Researcher: A proline sits between an aspartate and a threonine in one loop of our target, a redoxin domain-containing protein from Tilletia. The binder facing it is an antibody Fv.

Target sequence: MSAINKLKSAIHPTIKEGSPFSPKPLLKENDPANANVSLENPTQGTIVVLGVPGAFSSTCSNQVPGYIEHAEQLKAKGVQNVYVVAINDVFVTKAWAEKLGADKTGGFVRILADDTGKFTQSLGLDFDATGLLGSHRPKRYAAIVSAGILKKLVVEEDPTQVQFTGAASVLSHL

Starting Fv: VH: EVQLVESGGGLVQPGGSLRLSCAASGFDFKYSGMSWVRQAPGKGLEWVSVIQGRGSANYADSVKGRFTISRHNSKNTLYLQMNSLRAEDTAVYYCARGSNVLDVWGQGTTVTVSS VL: DIVMTQSPSFLSASVGDRVTITCRASQGIYYFLAWYQQKPGKAPKLLIYAASKLQSGVPSRFSGSGSGTEFTLTISSLQPEDFATYYCQQYDFNGITTFGQGTKLEIK

The predicted pose of the binder on its target:
């Protein structure tokens, strides 16, 4: 596979609506030595997975609180958890969760570290942000997963903006 | 239909203060970032300030410490408090929707700082 | 700070011409660039975002390209209503932004 074909493959999402959602790479939440959060075998209910380009960025820090504010509406639609995935180490993502109040949601909104980037890469939802952010980062996406199946995937065309991946937009798909 | 209407411009002496307002309608204001952009007579566009829906703000260096952006989400209103005004602050001030890409603009309000 | 430099500062062209305006960033900005049109006495209007994405309602004769530090706005067949000043804008994840100095397009 040529370098150009590998670049074309990396630009397009590999995960498709209607497919099983079963990413194998583990995520970290509280302990840098312990990658113990798995989304490989989600429950029979509904979860929302949010990819964000960077913890503490202004855009991400204005998107995520919308999910905390809409927690009751999301739960009423059957959402069991909202998982926010950032390519940062767990020290960063834990501090960010505390600043946003995600740690006070009783586990409804959880901010998770994909410090190796392998979770995001396994979904085909990374982009090269090395010159600006120092690494590949998640695209800004919202994935609605029910009974282990990707029901809806929304990816922002411009990862600096929240046009379609905010809580109100995700609610409209539920 | 999305509309932004600025007001509060006028003539003010150097060192004075002025508060601009921007009335927003036609969209969910509290979830949108909002920006101020100014244009001095015969000059190009200059970004002034941004405020996120939840109140986090950034400023251009030329106005930092003198200008304060704020918002009242239940009134759908954006504000710019301008203190310690200088002649170089003379411009048309535009309200714009967006924190990055500015997809809707108001008509502008004129601020003239002159003795 | 990132400096955005447009060229040319002035451009004169005839109806039907293909027009290209260039914007150069002082450092890499990936594709996070927008183009705006401003007609005399009016507010700016968004044309292009993310370097190449056409804003809804903008005629297809407008297109954008580039990434990194070099960007172009192209009008494929100039129309009389395209007389205006054009601005590029770099943006980021924190809402901090800078504009180019502008390119005034006059129609012969």
């Amino acid at each position: 596979m040529s370098a150009i074909n590998k670049l074309k493959s990396a630009i397009h999402p590999t995960i498709k609506e209607g497919s099983p959602f079963s990413p194998k790479p583990l995520l970290k939440e509280n302990d840098p030595a312990n990658a113990n959060v798995s989304l490989e075998n989600p429950t029979q209910g509904t979860i929302v997975v949010l990819g964000v380009p960077g913890a503490f960025s202004s855009t991400c820090s204005n998107q995520v609180p919308g999910y905390i504010e809409h927690a009751e509406q999301l739960k009423a639609k059957g959402v069991q958890n909202v998982y926010v995935v950032a390519i940062n180490d767990v020290f960063v993502t834990k501090a960010w969760a505390e600043k946003l109040g995600a740690d006070k949601t009783g586990g409804f909104v959880r901010i998770l570290a994909d410090d190796t980037g392998k979770f995001t890469q396994s979904l085909g939802l990374d982009f090269d942000a090395t010159g600006l952010l120092g690494s590949h980062r998640p695209k800004r996406y919202a994935a609605i997963v029910s009974a282990g199946i990707l029901k809806k995937l929304v990816v922002e065309e411009d990862p600096t903006q929240v046009q379609f991946t905010g809580a109100a937009s995700v609610l409209s798909h539920l | 239909e999305v509309q932004l209407v600025e007001s509060g411009g006028g003539l003010v002496q150097p060192g004075g203060s002025l508060r601009l307002s921007c009335a927003a309608s036609g969209f969910d204001f509290k979830y949108s970032g909002m920006s101020w952009v100014r244009q001095a007579p015969g000059k190009g566009l200059e970004w002034v300030s941004v405020i996120q829906g939840r109140g986090s703000a950034n400023y251009a260096d030329s106005v930092k410490g003198r200008f304060t952006i704020s918002r009242h989400n239940s009134k759908n209103t954006l504000y710019l408090q301008m203190n310690s005004l200088r002649a170089e602050d003379t411009a048309v001030y535009y309200c714009a929707r967006g924190s990055n890409v500015l997809d809707v603009w108001g008509q502008g309000t004129t601020v003239t700082v002159s003795s | 700070d990132i400096v955005m430099t447009q060229s040319p500062s002035f451009l004169s062209a005839s109806v039907g011409d293909r027009v290209t305006i260039t914007c150069r960033a002082s450092q890499g900005i990936y594709y996070f660039l927008a183009w705006y049109q401003q007609k005399p006495g009016k507010a700016p209007k968004l044309l292009i975002y993310a370097a190449s994405k056409l804003q809804s309602g903008v005629p297809s004769r407008f297109s954008g390209s580039g990434s990194g530090t070099e960007f172009t706005l192209t009008i494929s067949s100039l129309q009389p209503e395209d007389f205006a000043t054009y601005y590029c804008q770099q943006y980021d994840f924190n809402g901090i932004t800078t504009f180019g100095q502008g390119t005034k397009l006059e129609i012969k």

How do they meet?

Modeller: Every structure and binding effect here is computed, not measured. Numbering runs sequentially along each chain, and I mark binder residues VH or VL, leaving target residues unprefixed.

That proline is P159. VL Y31, F32, Y91 and F93 gather around its loop, while VL Y30 lies against D128, G131 and L132. VH R54 reaches a helical stretch at N62, P65 and E69. This design is our first reference.

Researcher: What happens with VH V101L in CDR-H3 and VL Y31W in CDR-L1?

Modeller: Predicted affinity decreases sharply. VH V101 rests against Q161 and VL Y31 against P159, but the variant has no reliable pose. Both side chains grow, so crowding is plausible, though I cannot blame either one alone.

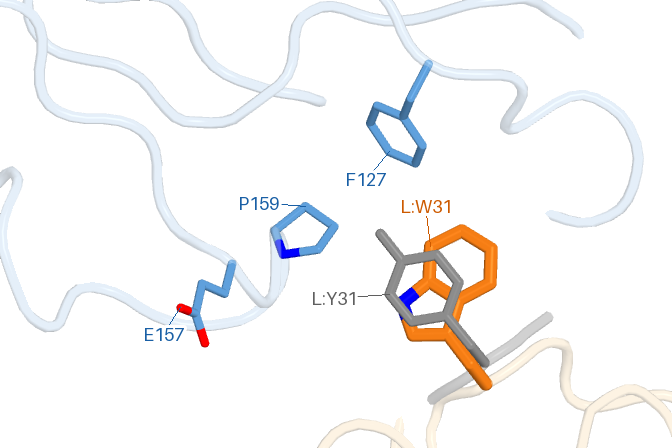
VL Y31W with target F127, E157 and P159; close-ups show old side chains in gray, new ones in orange and target residues in blue. Each close-up shows one of several predicted models, with close polar atoms joined by dashes; the text follows the consensus of the predictions, so the two can differ.

Researcher: And VL Y49I in the framework, with VL Y91F in CDR-L3?

Modeller: That trial ranks far lower. VL Y49 only grazes the target, whereas VL Y91 hydrogen-bonds to D158 and lies against D158 and T160. Phenylalanine keeps the ring but lacks the hydroxyl, which could leave the carboxylate without a partner. With no dependable pose and both tyrosines replaced, that remains an inference.

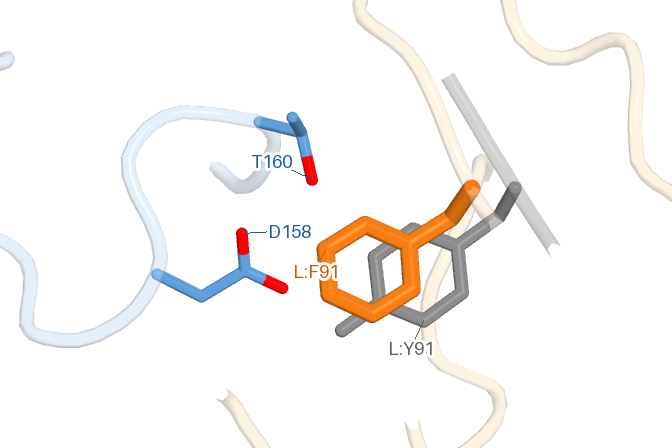
VL Y91F beside target D158 and T160.

Researcher: How do VH G53R and VH S56A fare in CDR-H2?

Modeller: They rank lower, so the reference stays. VH G53 hardly reaches N62; arginine there lies against it and forms a salt bridge with E69. VH A56 loses the serine's faint contact with S58. The added contacts do not explain the decline. Perhaps the loop needs glycine's flexibility, or E69 gains little from another arginine beside VH R54.

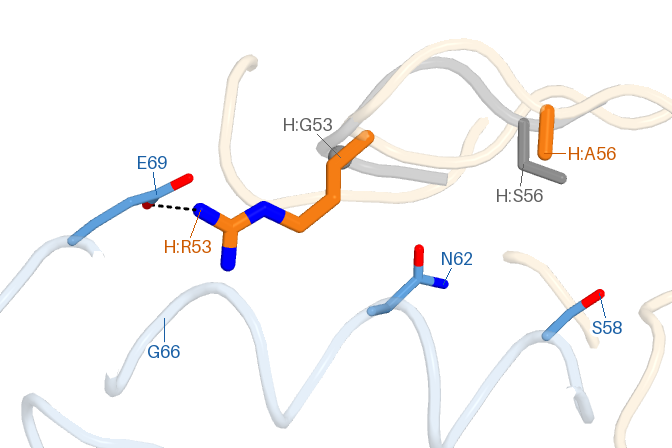
VH G53R and VH S56A with target S58, N62, G66 and E69.

Researcher: What about VH S32A in CDR-H1, VL Y31I in CDR-L1 and VL N94G in CDR-L3?

Modeller: Predicted affinity increases, and this becomes the reference. VH position 32 has no lasting target contact either way. VL I31 gives up the tyrosine's packing on P159 and just brushes E157. VL G94 loses the asparagine's hydrogen bond to the S58 backbone, remaining lightly in touch with S58 and T59.

The gains appear elsewhere. VH R54 adds a hydrogen bond to the N62 backbone, VL Q27 bonds to the G131 backbone, and VL Y30 settles against F127. VL Y30 loses its own bond to G131, and VH Y31 and VH V101 come away from H70 and Q161. Smaller side chains may let the loops seat differently, but no single replacement earns the credit.

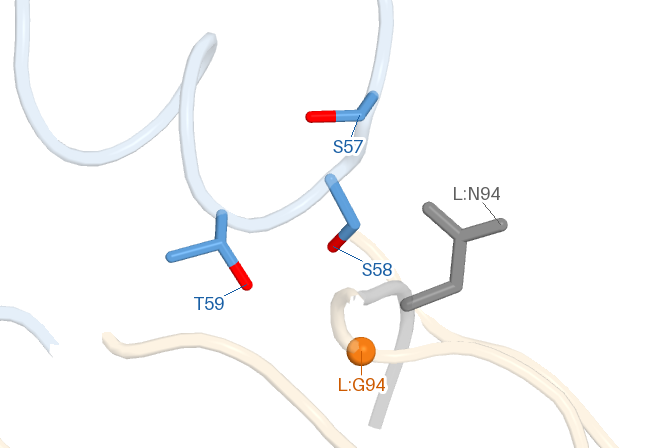
VL N94G near target S57, S58 and T59.

Researcher: Suppose we make VL F32I, VL A50P and VL F93Y, one in each light-chain CDR?

Modeller: The design ranks much lower, and its placement becomes uncertain. In the reference, VL F32 covers F127, L132 and the D158 to T160 stretch, while VL A50 touches D158. VL F93 nestles among P53, F127, L133, P159 and T160, with its backbone bonded to T59. Isoleucine removes a broad ring, tyrosine brings a hydroxyl into largely nonpolar surroundings, and proline constrains the backbone. Any of these could contribute.

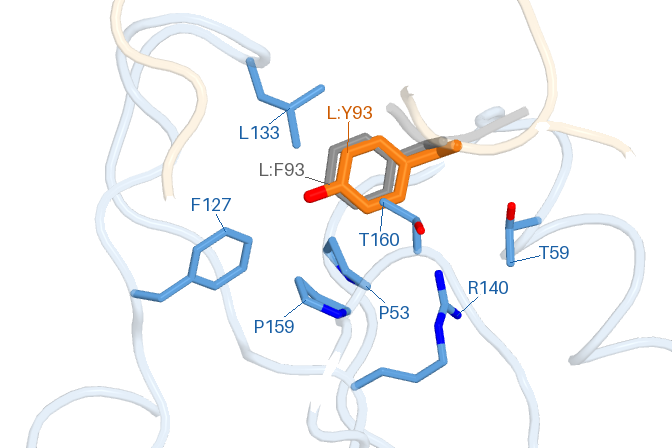
VL F93Y with target P53, T59, F127, L133, R140, P159 and T160.

Researcher: What comes of VH N100L in CDR-H3 with VL F93V?

Modeller: A large decrease in predicted affinity, with no trustworthy pose. VH N100 hydrogen-bonds to the T160 backbone, which a leucine side chain cannot do. Valine is hydrophobic but probably too short to fill the space of VL F93. Together with the tyrosine trial, this suggests a close fit for phenylalanine, although neither trial isolates it.

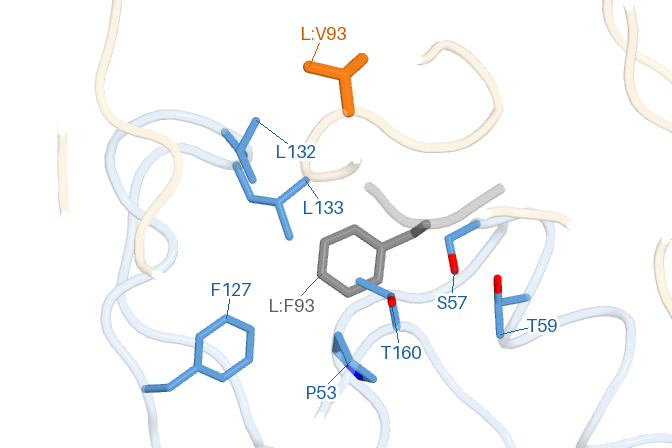
VL F93V laid onto the reference pose, with target P53, S57, T59, F127, L132, L133 and T160.

Researcher: How about VL Y30W and VL F32K in CDR-L1, plus VL Y49N?

Modeller: This trial falls far below the reference. VL Y30 normally leans on F127, and VL Y49 only skims E157. Lysine at VL 32 might seem suited to D158, but it puts a charge where a ring covers F127, L132 and P159. Losing that cover could be costly, though the variant's pose is too uncertain to tell.

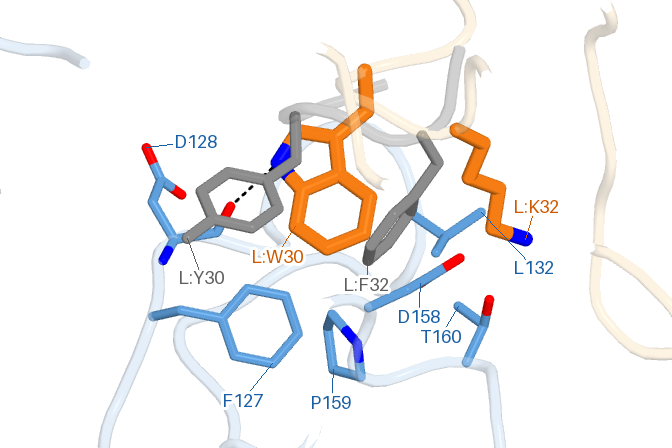
VL F32K and VL Y30W with target F127, D128, L132, D158, P159 and T160.

Researcher: And VH D28N in CDR-H1 with VH S56N in CDR-H2?

Modeller: The pair ranks higher and is carried forward. VH position 28 makes no persistent contact before or after, and VH N56 grazes S58 as serine does. VL F93 even loses its packing on F127, so the contacts do not account for the gain. Removing a negative charge might help near a site containing E69, E157 and D158, but that is speculation.

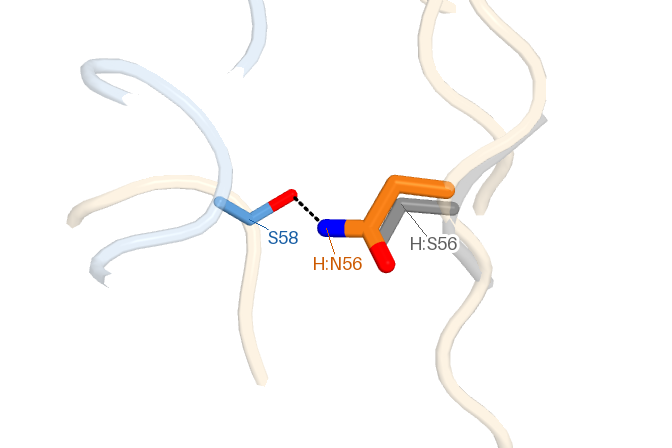
VH S56N beside target S58.

Researcher: What follows from VH N100S and VL D92N, in the two CDR3 loops?

Modeller: Predicted affinity increases, giving us a new reference. VH N100 lies against T160 and bonds to its backbone; the shorter serine hydrogen-bonds to the threonine itself. VH Q52 also gains a hydrogen bond to T59. VL position 92 stays at the fringe of T160 but sheds its charge. A compact polar residue may fit better at VH 100, and neutralizing VL 92 may suit the acidic loop nearby. Their contributions cannot be separated.

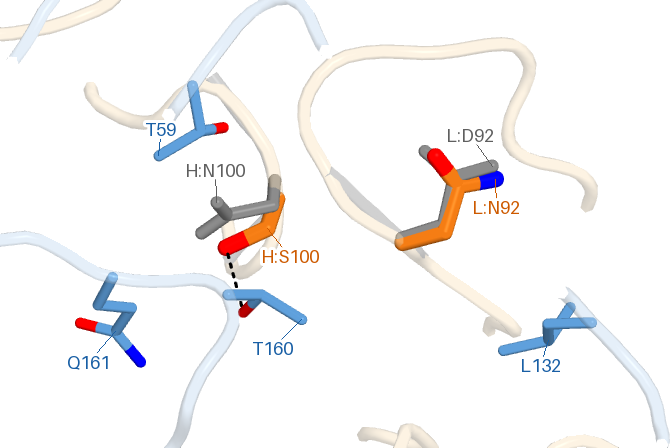
VH N100S and VL D92N with target T59, L132, T160 and Q161.

Researcher: What if VH S100R is paired with VL A50L in CDR-L2?

Modeller: It ranks far lower. Arginine trades the serine's bond to T160 for one to T59 and lies along T160 and Q161. Leucine presses against E157 and D158, where alanine now only brushes D158, and VL K53 gains a salt bridge with E157. However, VH Q52 loses its packing on S58 and its bond to T59, while VL F32 leaves D158. The bulkier residues seem to make their contacts at their neighbours' expense.

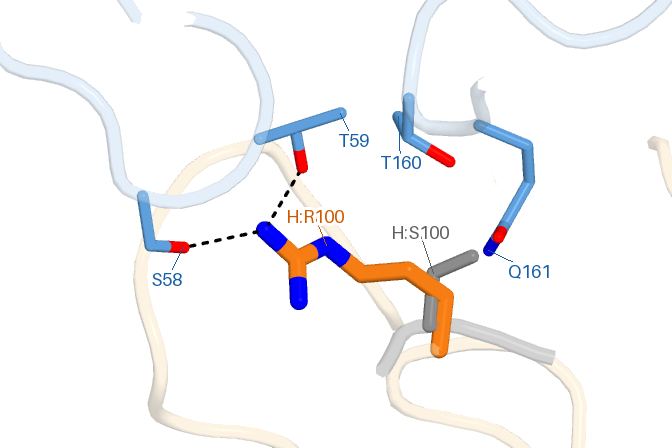
VH S100R with target S58, T59, T160 and Q161.

Researcher: How do VL G28L and VL Y30W do in CDR-L1?

Modeller: Predicted affinity decreases steeply. Leucine, like glycine, only skims G131 and L132. Tryptophan keeps the contact with F127 and extends to P159, but VL F93 loses a backbone-to-backbone hydrogen bond with S58. The extra bulk, or the loss of glycine's freedom, may disturb how the light chain sits.

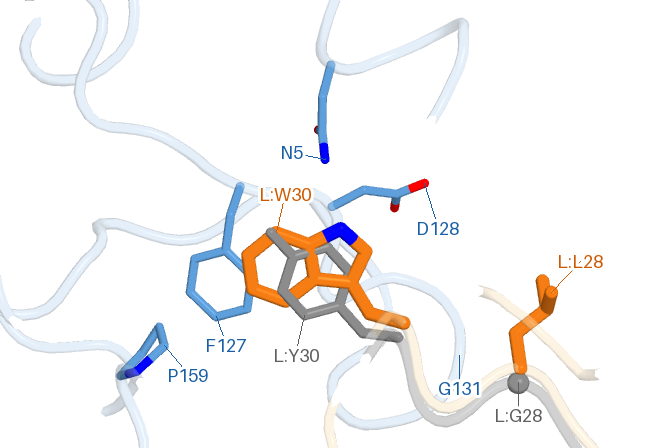
VL Y30W and VL G28L with target N5, F127, D128, G131 and P159.

Researcher: And VL G28L with VL Y49E instead?

Modeller: That also ranks much lower. The pose shifts, and neither new residue keeps even the light contact of its predecessor. The bonds from VH Q52 to T59 and from the VL F93 backbone to S58 disappear. Glutamate replaces a tyrosine bordering E157 and D158, so repulsion is plausible, but VL G28L is common to both trials and could matter too.

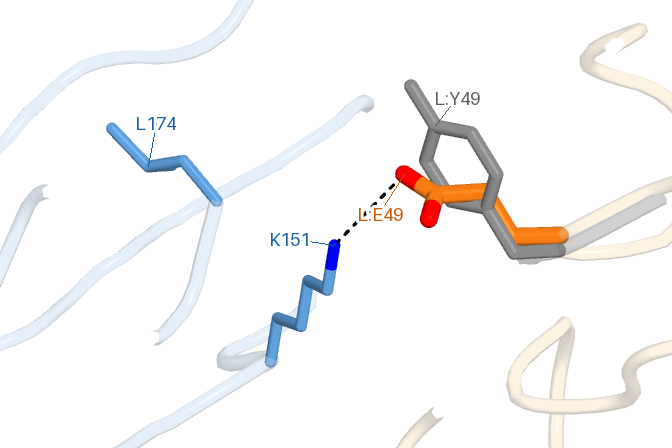
VL Y49E, with the old binder laid onto the new pose and target K151 and L174 drawn.

Researcher: What is the result of VH R54T in CDR-H2 with VL Y49P?

Modeller: Predicted affinity decreases greatly. VH R54 hydrogen-bonds with N62, lies along N62 and P65, and forms a salt bridge with E69. Threonine, short and neutral, manages only hydrogen bonding to N62. VL P49 loses the tyrosine's slight contacts and may strain the framework. VH S100 gains a bond to Q161, but VH Q52 loses its bond to T59. The missing arginine is a likely contributor, though not an isolated one.

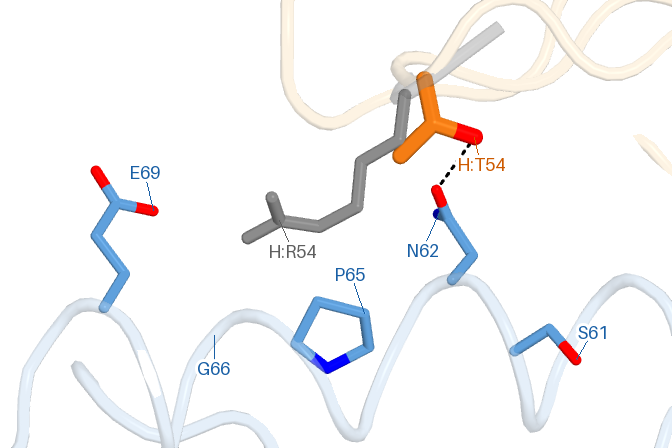
VH R54T with target S61, N62, P65, G66 and E69.

Researcher: What about VH S100H with VL G28I?

Modeller: The combination ranks far lower and yields no reliable pose. Histidine puts a ring where a small hydroxyl meets T160, and isoleucine puts a branched side chain where glycine skirts G131 and L132. Crowding or backbone strain would fit the other enlargements at these positions.

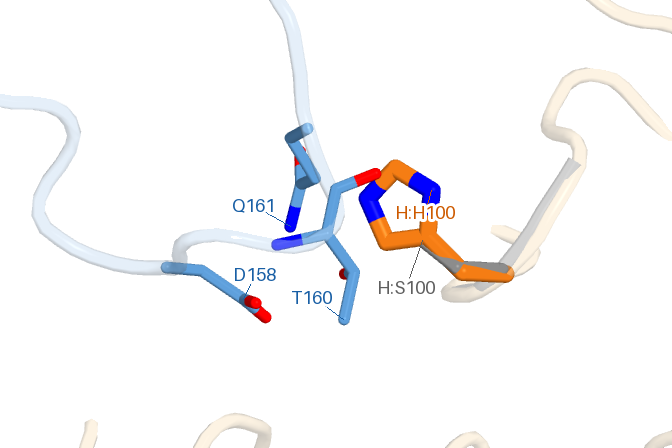
VH S100H laid onto the reference pose, with target D158, T160 and Q161.

Researcher: And VL A50G with VL Y91R?

Modeller: Predicted affinity decreases by a wide margin. Arginine forms a salt bridge with D158 and a hydrogen bond to T160, and VH V101 regains Q161. Yet the tyrosine's packing on D158 and T160 is gone, VL F32 leaves D158, and glycine loses the alanine's light touch there. Complementary charge apparently does not offset those losses, although glycine could also loosen CDR-L2.

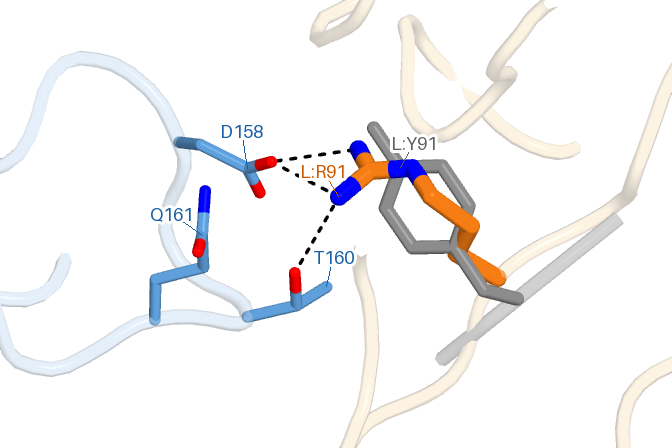
VL Y91R with target D158, T160 and Q161.

Researcher: Which design comes out best overall?

Modeller: The reference established by VH N100S and VL D92N. It also carries VH D28N, S32A and S56N, and VL Y31I and N94G. It ranks far higher than the start, with a confidently predicted interface.

Final Fv: VH: EVQLVESGGGLVQPGGSLRLSCAASGFNFKYAGMSWVRQAPGKGLEWVSVIQGRGNANYADSVKGRFTISRHNSKNTLYLQMNSLRAEDTAVYYCARGSSVLDVWGQGTTVTVSS VL: DIVMTQSPSFLSASVGDRVTITCRASQGIYIFLAWYQQKPGKAPKLLIYAASKLQSGVPSRFSGSGSGTEFTLTISSLQPEDFATYYCQQYNFGGITTFGQGTKLEIK

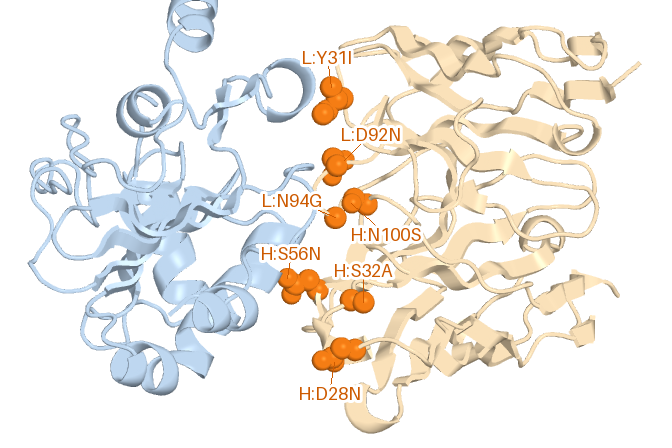
The whole final complex, with the target pale blue, the binder pale orange and side chains that differ from the start as orange spheres.

Researcher: So what does this target want from a binder?

Modeller: The predictions favor aromatic cover over its nonpolar patch: VL F32 and VL F93 across F127, L132, L133 and P159, with VL Y30 beside F127. VL Y91 supplies both a ring and a hydrogen bond for D158, and a small polar residue at VH 100 suits T160. On the helical side, they favor a long, positive VH R54 spanning N62 to E69, with VH Q52 and the VL F93 backbone bonding to S58 and T59.

Around that core, they favor smaller side chains at VL 31 and 94 and neutral amides at VH 28 and VL 92. They argue against bulk at VH 100 or VL 28, replacing VL Y49 or the central aromatics, and adding salt bridges at the cost of existing packing. Because every trial combines replacements, these preferences are inferred from patterns across the designs.